# A helical minibinder on the ENTH domain of EPSIN 1

The surface this binder covers lies on the ENTH domain of clathrin interactor EPSIN 1 from Arabidopsis thaliana. There, a loop bearing proline and tryptophan runs beside helices that expose aromatic and charged side chains. All structures and outcomes described here come from computed models of the interface, not from measurements.

Target sequence: LKVLKVPEMEQKVLDATDNEPWGPHGTALAEIAQATKKFSECQMVMSVLWTRLSETGKDWRYVYKALAVIDYLISNGSERAVDEIIEHTYQISSLTSFEYVEPNGKDVGINVRKKAENIVALLNNKEKISEIR

Starting binder, 93 residues: QQQTPAEQAARDEDALEDAIFDIWLEGQALRDELRAQGVSSAEIERELEALFDAGFEALRRRFPSRLPPRKVARLRRKAKENNRPFFRVLLRQ

Predicted complex (target, then binder):
């Protein structure tokens, strides 16, 4: 199967939030953050991120990496991106109850829960957001 | 329990990948904690570099056949030549 028409920025966000065993490259994060300064690119970036947050179970790395990108955007993204993230606090908060235990018994869902908790705490503190920006 | 060489190699690769990702997760957790304590971004980055260096050393000891000393030395040179953190070069090898 060949992908013929995936926009370059959409692919970049998909790559940053994949199932590979290492986090997104810092150069990619900076490019994604810069892209959020333009309305249409920001909408594309955020759309991919919200879709990644809907993954469940064994696909927890997609969810976790999307949260990591979101956290990066709170610090480094456009004001438009931060405002949209704040508007989606409810979706992020729902991940504080994320559950997944690997077949070997390891509770990897705790990673998603803790990351979500930290992001929600940040989003509820606008003064802190201004300070870290 | 006996496994074929191919099955053992696949399990070793999965274990290495899991260990690499665990280090990155620890880095995310450390960043979150330090930020909550009000630590500066520059100090956070220094602490993350130390964490990643220690984590890589543990990986090298745990997976010596996948990270032999010559490969490690080459990766460290590449990171220095490109002005990049060592672990980022490892990810792209």
């Amino acid at each position: 199967l060949k992908v013929l028409k995936v926009p370059e920025m959409e692919q970049k966000v998909l790559d940053a939030t994949d199932n590979e065993p290492w986090g997104p490259h810092g150069t990619a994060l900076a490019e994604i953050a810069q892209a959020t300064k333009k309305f249409s690119e920001c909408q594309m970036v955020m759309s991919v991120l919200w879709t990644r947050l809907s993954e469940t179970g064994k696909d927890w790395r997609y969810v976790y990496k999307a949260l990591a990108v979101i956290d990066y955007l709170i610090s480094n993204g456009s004001e438009r991106a931060v405002d949209e993230i704040i508007e989606h606090t409810y979706q992020i908060s729902s991940l504080t109850s994320f559950e997944y235990v690997e077949p070997n018994g390891k509770d990897v869902g705790i990673n998603v829960r803790k990351k979500a908790e930290n992001i929600v705490a940040l989003l509820n503190n606008k003064e802190k957001i201004s300070e870290i920006r | 329990q006996q496994q074929t060489p191919a099955e053992q190699a696949a399990r070793d690769e999965d274990a290495l990948e899991d260990a690499i990702f665990d280090i990155w997760l620890e880095g995310q957790a450390l960043r979150d904690e330090l930020r909550a304590q009000g630590v500066s971004s520059a100090e956070i980055e220094r602490e993350l570099e130390a964490l990643f260096d220690a984590g890589f050393e543990a990986l090298r000891r745990r997976f010596p056949s996948r990270l032999p000393p010559r490969k490690v030395a080459r990766l460290r040179r590449k990171a220095k030549e490109n002005n990049r953190p060592f672990f980022r070069v490892l990810l792209r090898q």

Target residues are always labelled as such, and all others belong to the binder. Each candidate makes several swaps in the parent, the best design so far, and replaces it only if predicted to bind better.

## The face of helix 1

The first candidate carries I20->W in helix 1 and R88->W in helix 4, where neither original residue has a steady partner. Owing to these swaps, the complex is predicted to weaken greatly. W20 lies against target W22 and W88 hydrogen-bonds to target H25, but the binder shifts and Q28 loses target Y64 and K115. The bulky rings may fit only by displacing helix 1.

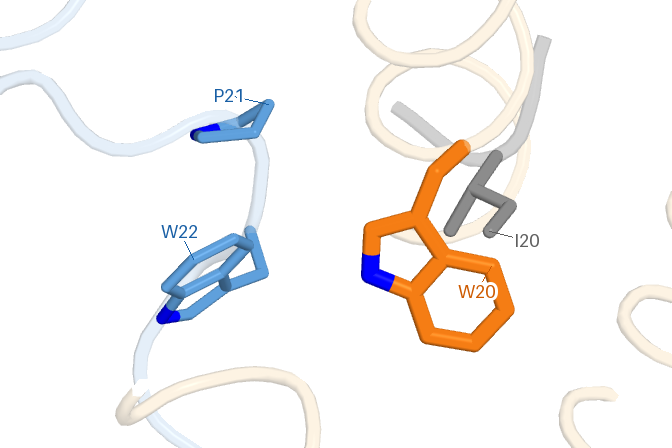
I20->W beside target P21 and W22, with the old side chain gray, the new one orange and target residues blue. Only one of the repeated predictions is pictured each time, with dashes for its possible hydrogen bonds; a bond that most other predictions lack is treated as absent in the text.

The next combines I20->V, I23->L, D32->N and R84->L. Only D32 starts in contact, forming a salt bridge with target K115 and a hydrogen bond with target N118, near the like charge of target D71. Of the two, parent and candidate, the better predicted binder is the parent. N32 merely grazes target D71 and K115, and the binder moves, with V20 and L23 against target W22. Removing the charge may cost more in attraction than it saves in repulsion.

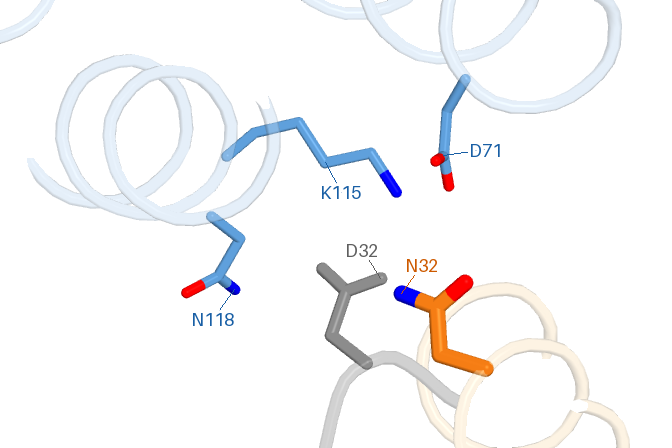
D32->N with target D71, K115 and N118.

W24->F and Q28->D alter the middle of helix 1. W24 spans target G23, P24, Y64, K65 and A68, while Q28 touches target Y64 and hydrogen-bonds to target K115. Due to this pair, the modelled interaction is probably undermined. D28 hydrogen-bonds to target Y64 and pairs with target K115, but F24 falls short of target K65 and A68. The lost packing may outweigh the polar gains.

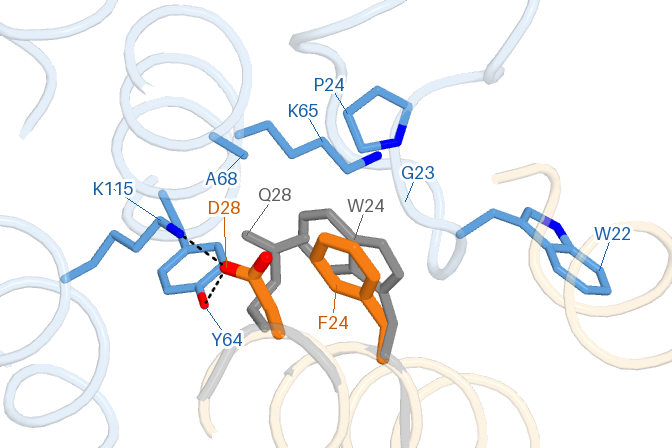
W24->F and Q28->D with target G23, P24, Y64, K65, A68 and K115.

Another candidate joins Q28->Y to I20->M, L91->W and R92->E. Apart from Q28, on target Y64 and K115, the only contact involved is a faint one between R92 and target H25. Owing to these swaps, the complex is expected to weaken sharply. No reliable bound arrangement emerges, so contacts cannot explain the loss.

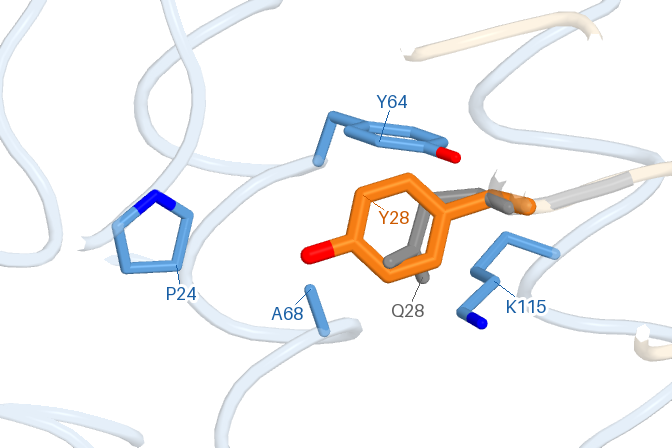
Q28->Y with target P24, Y64, A68 and K115.

W24->V and R35->Y replace the ring on target Y64 and an arginine that pairs with target D71, makes a backbone hydrogen bond with target K128 and touches target I132. Of the two designs, the parent is by far the better predicted binder. The candidate cannot be placed with confidence, perhaps because it gives up both broad packing and a salt bridge.

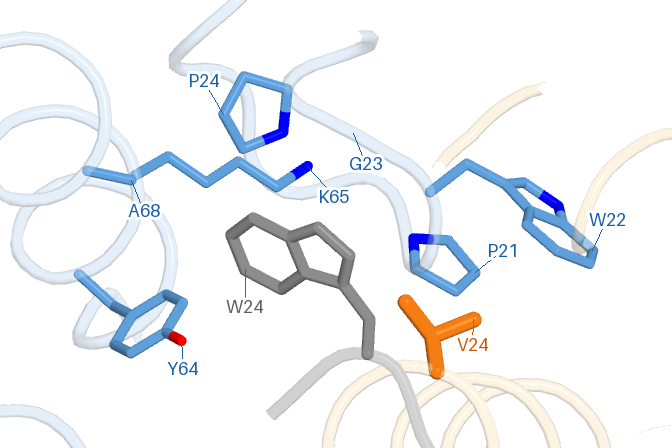
W24->V with target G23, P24, Y64, K65 and A68.

E17->Q changes a residue resting on target P21, and W24->N changes the ring between the target's loop and target Y64. Due to these swaps, the computed interaction is severely undermined. Again the binder finds no dependable position. The shared loss of W24 suggests that a small side chain cannot fill its space, although neither candidate isolates it.

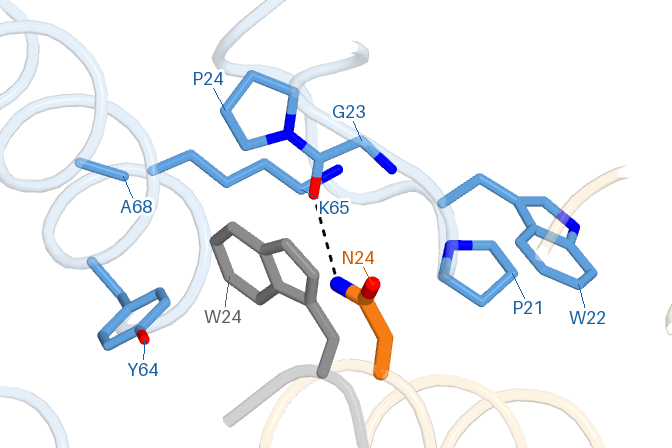
W24->N with target G23, P24, Y64, K65 and A68.

## The charged edges and the target's loop

E17->R reverses the charge beside target P21, while A29->D adds an acid at a position with no steady contact. Owing to these swaps, the predicted complex strengthens, and this candidate becomes the parent. R17 keeps target P21, forms a salt bridge with target E20 and hydrogen-bonds to the backbone of target N19. D29 pairs with target K114. Each new charge meets its opposite, so either or both may contribute.

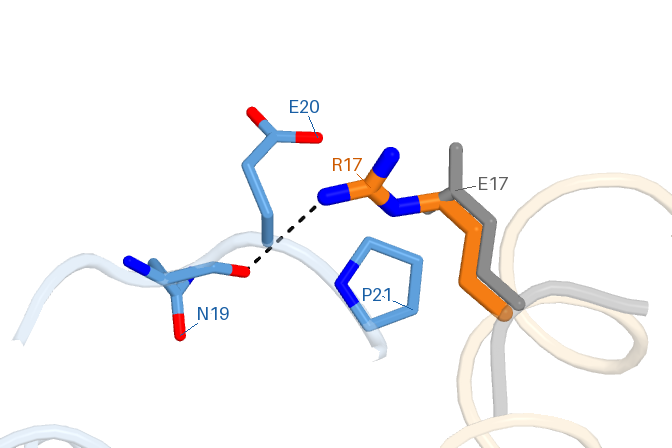
E17->R with target N19, E20 and P21.

E13->Q lies clear of the target, whereas F52->H changes a helix 2 ring that touches target W22. Of parent and candidate, neither is predicted to bind clearly better, so the parent stays. H52 still meets target W22, suggesting that a more polar ring can serve here.

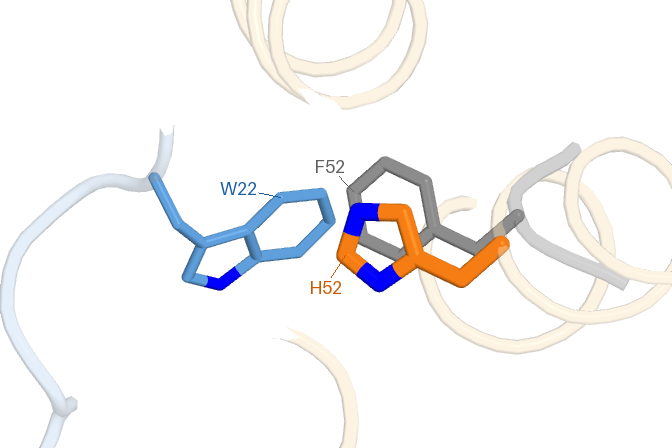
F52->H beside target W22.

Next come Q3->L, N82->E, F87->M and L91->A. Q3 and N82 have no steady partners, while F87 and L91, in helix 4, lean on target W22. Due to this set, the modelled interaction is reinforced, and all four swaps carry forward. M87 stays on target W22, A91 meets target P21, and P85 and R88 settle against target H25 and W22, respectively. Slimmer side chains may let helix 4 fit the loop better, though no single swap can take the credit.

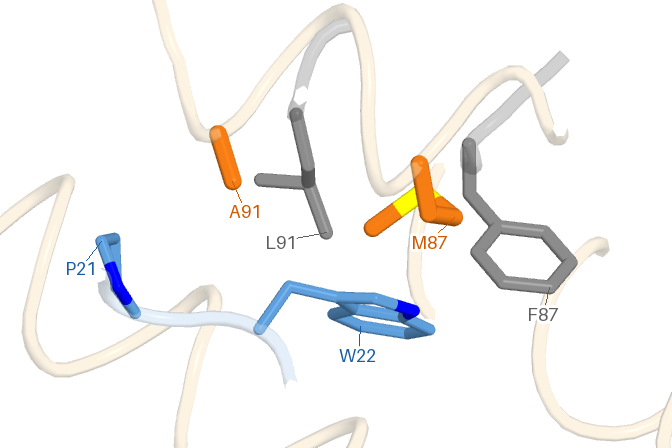
L91->A and F87->M with target P21 and W22, the old binder laid onto the new pose.

R17->M, I20->M, W24->M and A91->V all face the target's loop. R17 pairs with target E20, I20 and A91 touch target P21, and W24 reaches from target W22 to target K65. Owing to these swaps, the complex is predicted to weaken greatly. V91 adds target W22, but M17 lacks the salt bridge, M20 only brushes the loop, and M24 loses target G23, P24 and K65. Methionine apparently replaces neither the charge nor the broad ring.

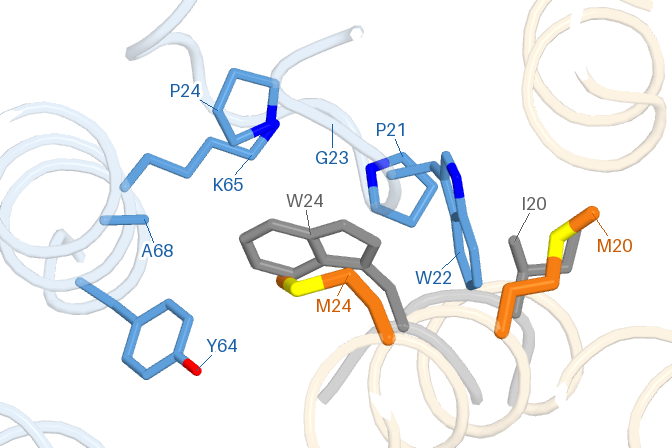
W24->M and I20->M with target P21 through P24, Y64 and K65.

Among E43->D, A79->S, F86->Y and R92->Q, only the arginine starts in contact, pairing with target D18 and touching target E20. Neither design emerges as the better predicted binder, and the parent is kept. None of the new residues holds the target steadily. The R92 salt bridge seems dispensable, or is offset as R88 reaches target P24.

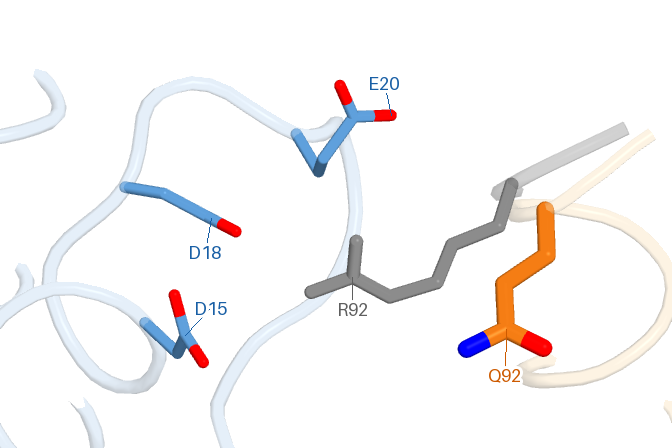
R92->Q with target D15, D18 and E20.

P85->Y replaces a loop residue on target H25, and M87->F restores a ring where methionine touches target W22. The computed interaction is essentially undisturbed by the pair, which is not retained. Y85 reaches target G26, T27 and A30 and makes a backbone hydrogen bond with target Y72, while F87 loses contact. Gain and loss may cancel.

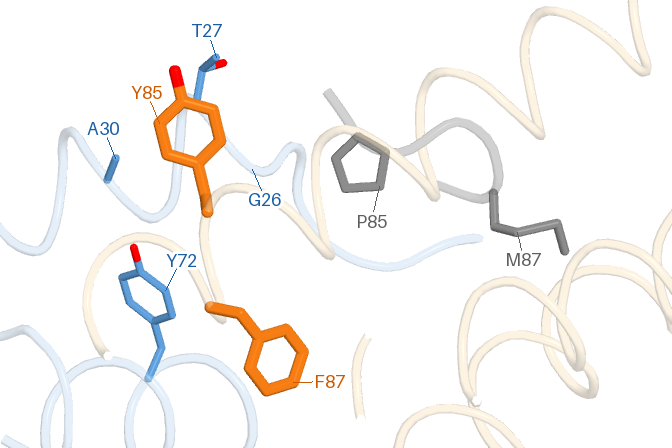
P85->Y and M87->F with target G26, T27, A30 and Y72, the old binder laid onto the new pose.

## Around target P21 and W22

F21->W enlarges a residue lying among target P21, W22, W60, R61 and K65, and A91->S alters another neighbor of target P21. With these swaps, the predicted complex holds about as before, and the parent stays. W21 gains target E20 but loses target W22 and W60, while S91 has no steady partner. The larger ring seems merely to trade contacts.

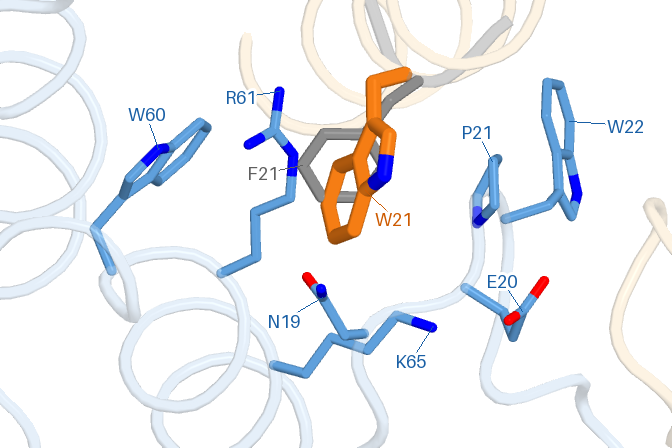
F21->W with target E20, P21, W22, W60, R61 and K65.

F21->M changes the same ring, alongside R92->N at the partner of target D18. Of the two designs, the better predicted binder is the candidate, which becomes the parent. M21 nestles against target P21, W60 and R61, N92 skims target E20, and R35 regains target K128 and I132. A flexible side chain may seat helix 1 better along its length, though the two swaps are not separated.

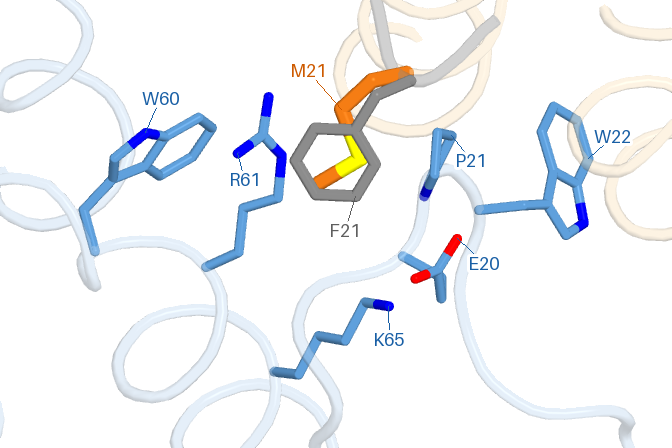
F21->M with target P21, W22, W60, R61 and K65.

R17->W, D29->Q, F52->L and N83->T replace residues that contact target E20, K114, W22 and H25, respectively. Due to these swaps, the modelled interaction is badly undermined. W17 rests on target E20 and P21, and Q29 hydrogen-bonds to target N111, but neither forms a salt bridge. The binder shifts, T83 gives up target H25, and I20, I23, W24 and L52 all leave target W22. Lost charge pairing and looser packing probably share the blame.

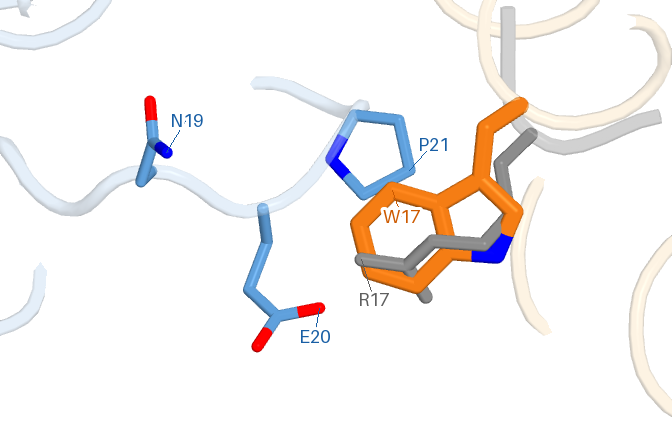
R17->W with target N19, E20 and P21.

I20->L, D29->A, F52->H and R88->H come together. I20, F52 and R88 flank target W22, with R88 also pairing with target D18, and D29 pairs with target K114. The complex is expected to remain about as stable, so the parent stands. L20, H52 and H88 all keep target W22, although the salt bridges disappear. Packing there may matter more than these particular charges.

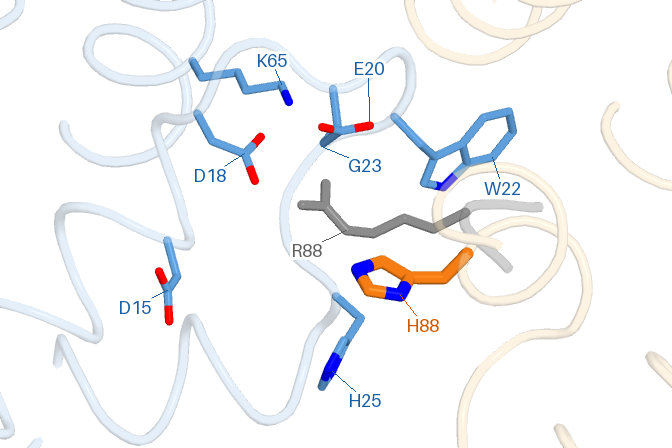
R88->H with target D18, W22, H25 and K65.

## The whole interface

The best design is the candidate that introduces F21->M and R92->N, inheriting Q3->L, E17->R, A29->D, N82->E, F87->M and L91->A. It is predicted to bind far better than the start.

Final binder: QQLTPAEQAARDEDALRDAIMDIWLEGQDLRDELRAQGVSSAEIERELEALFDAGFEALRRRFPSRLPPRKVARLRRKAKEENRPFMRVLANQ

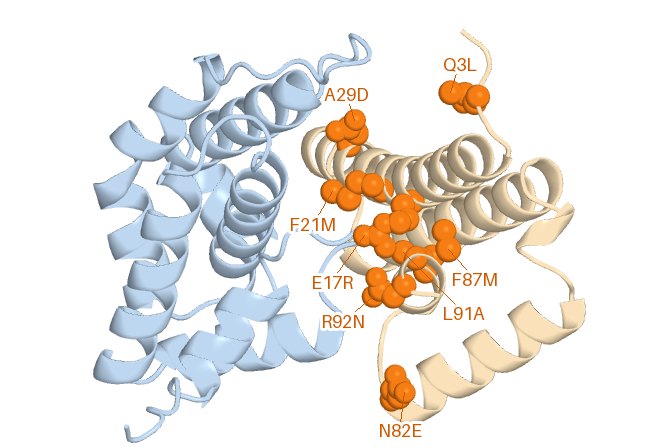
The final complex, with the target pale blue, the binder pale orange and side chains that differ from the start as orange spheres.

The predictions favor an interface carried by helix 1, with a hydrophobic center: a broad tryptophan at 24 between the target's loop and target Y64, a flexible methionine at 21, and L25 against target W60. Complementary charges border this center, with R17 facing target E20, D22 facing target K106, D32 facing target K115 and R35 facing target D71. D22 and L25 are never varied, so their roles rest on contacts alone, and the charges at 29, 88 and 92 appear more negotiable.

Around target W22, the models favor a medium aliphatic residue at 20 and a ring at 52, with a small residue nearby at 91. They disfavor combinations that shrink W24, strip the charge from R17, D32 or R35, or crowd the target's loop with extra tryptophans at 17, 20, 88 or 91.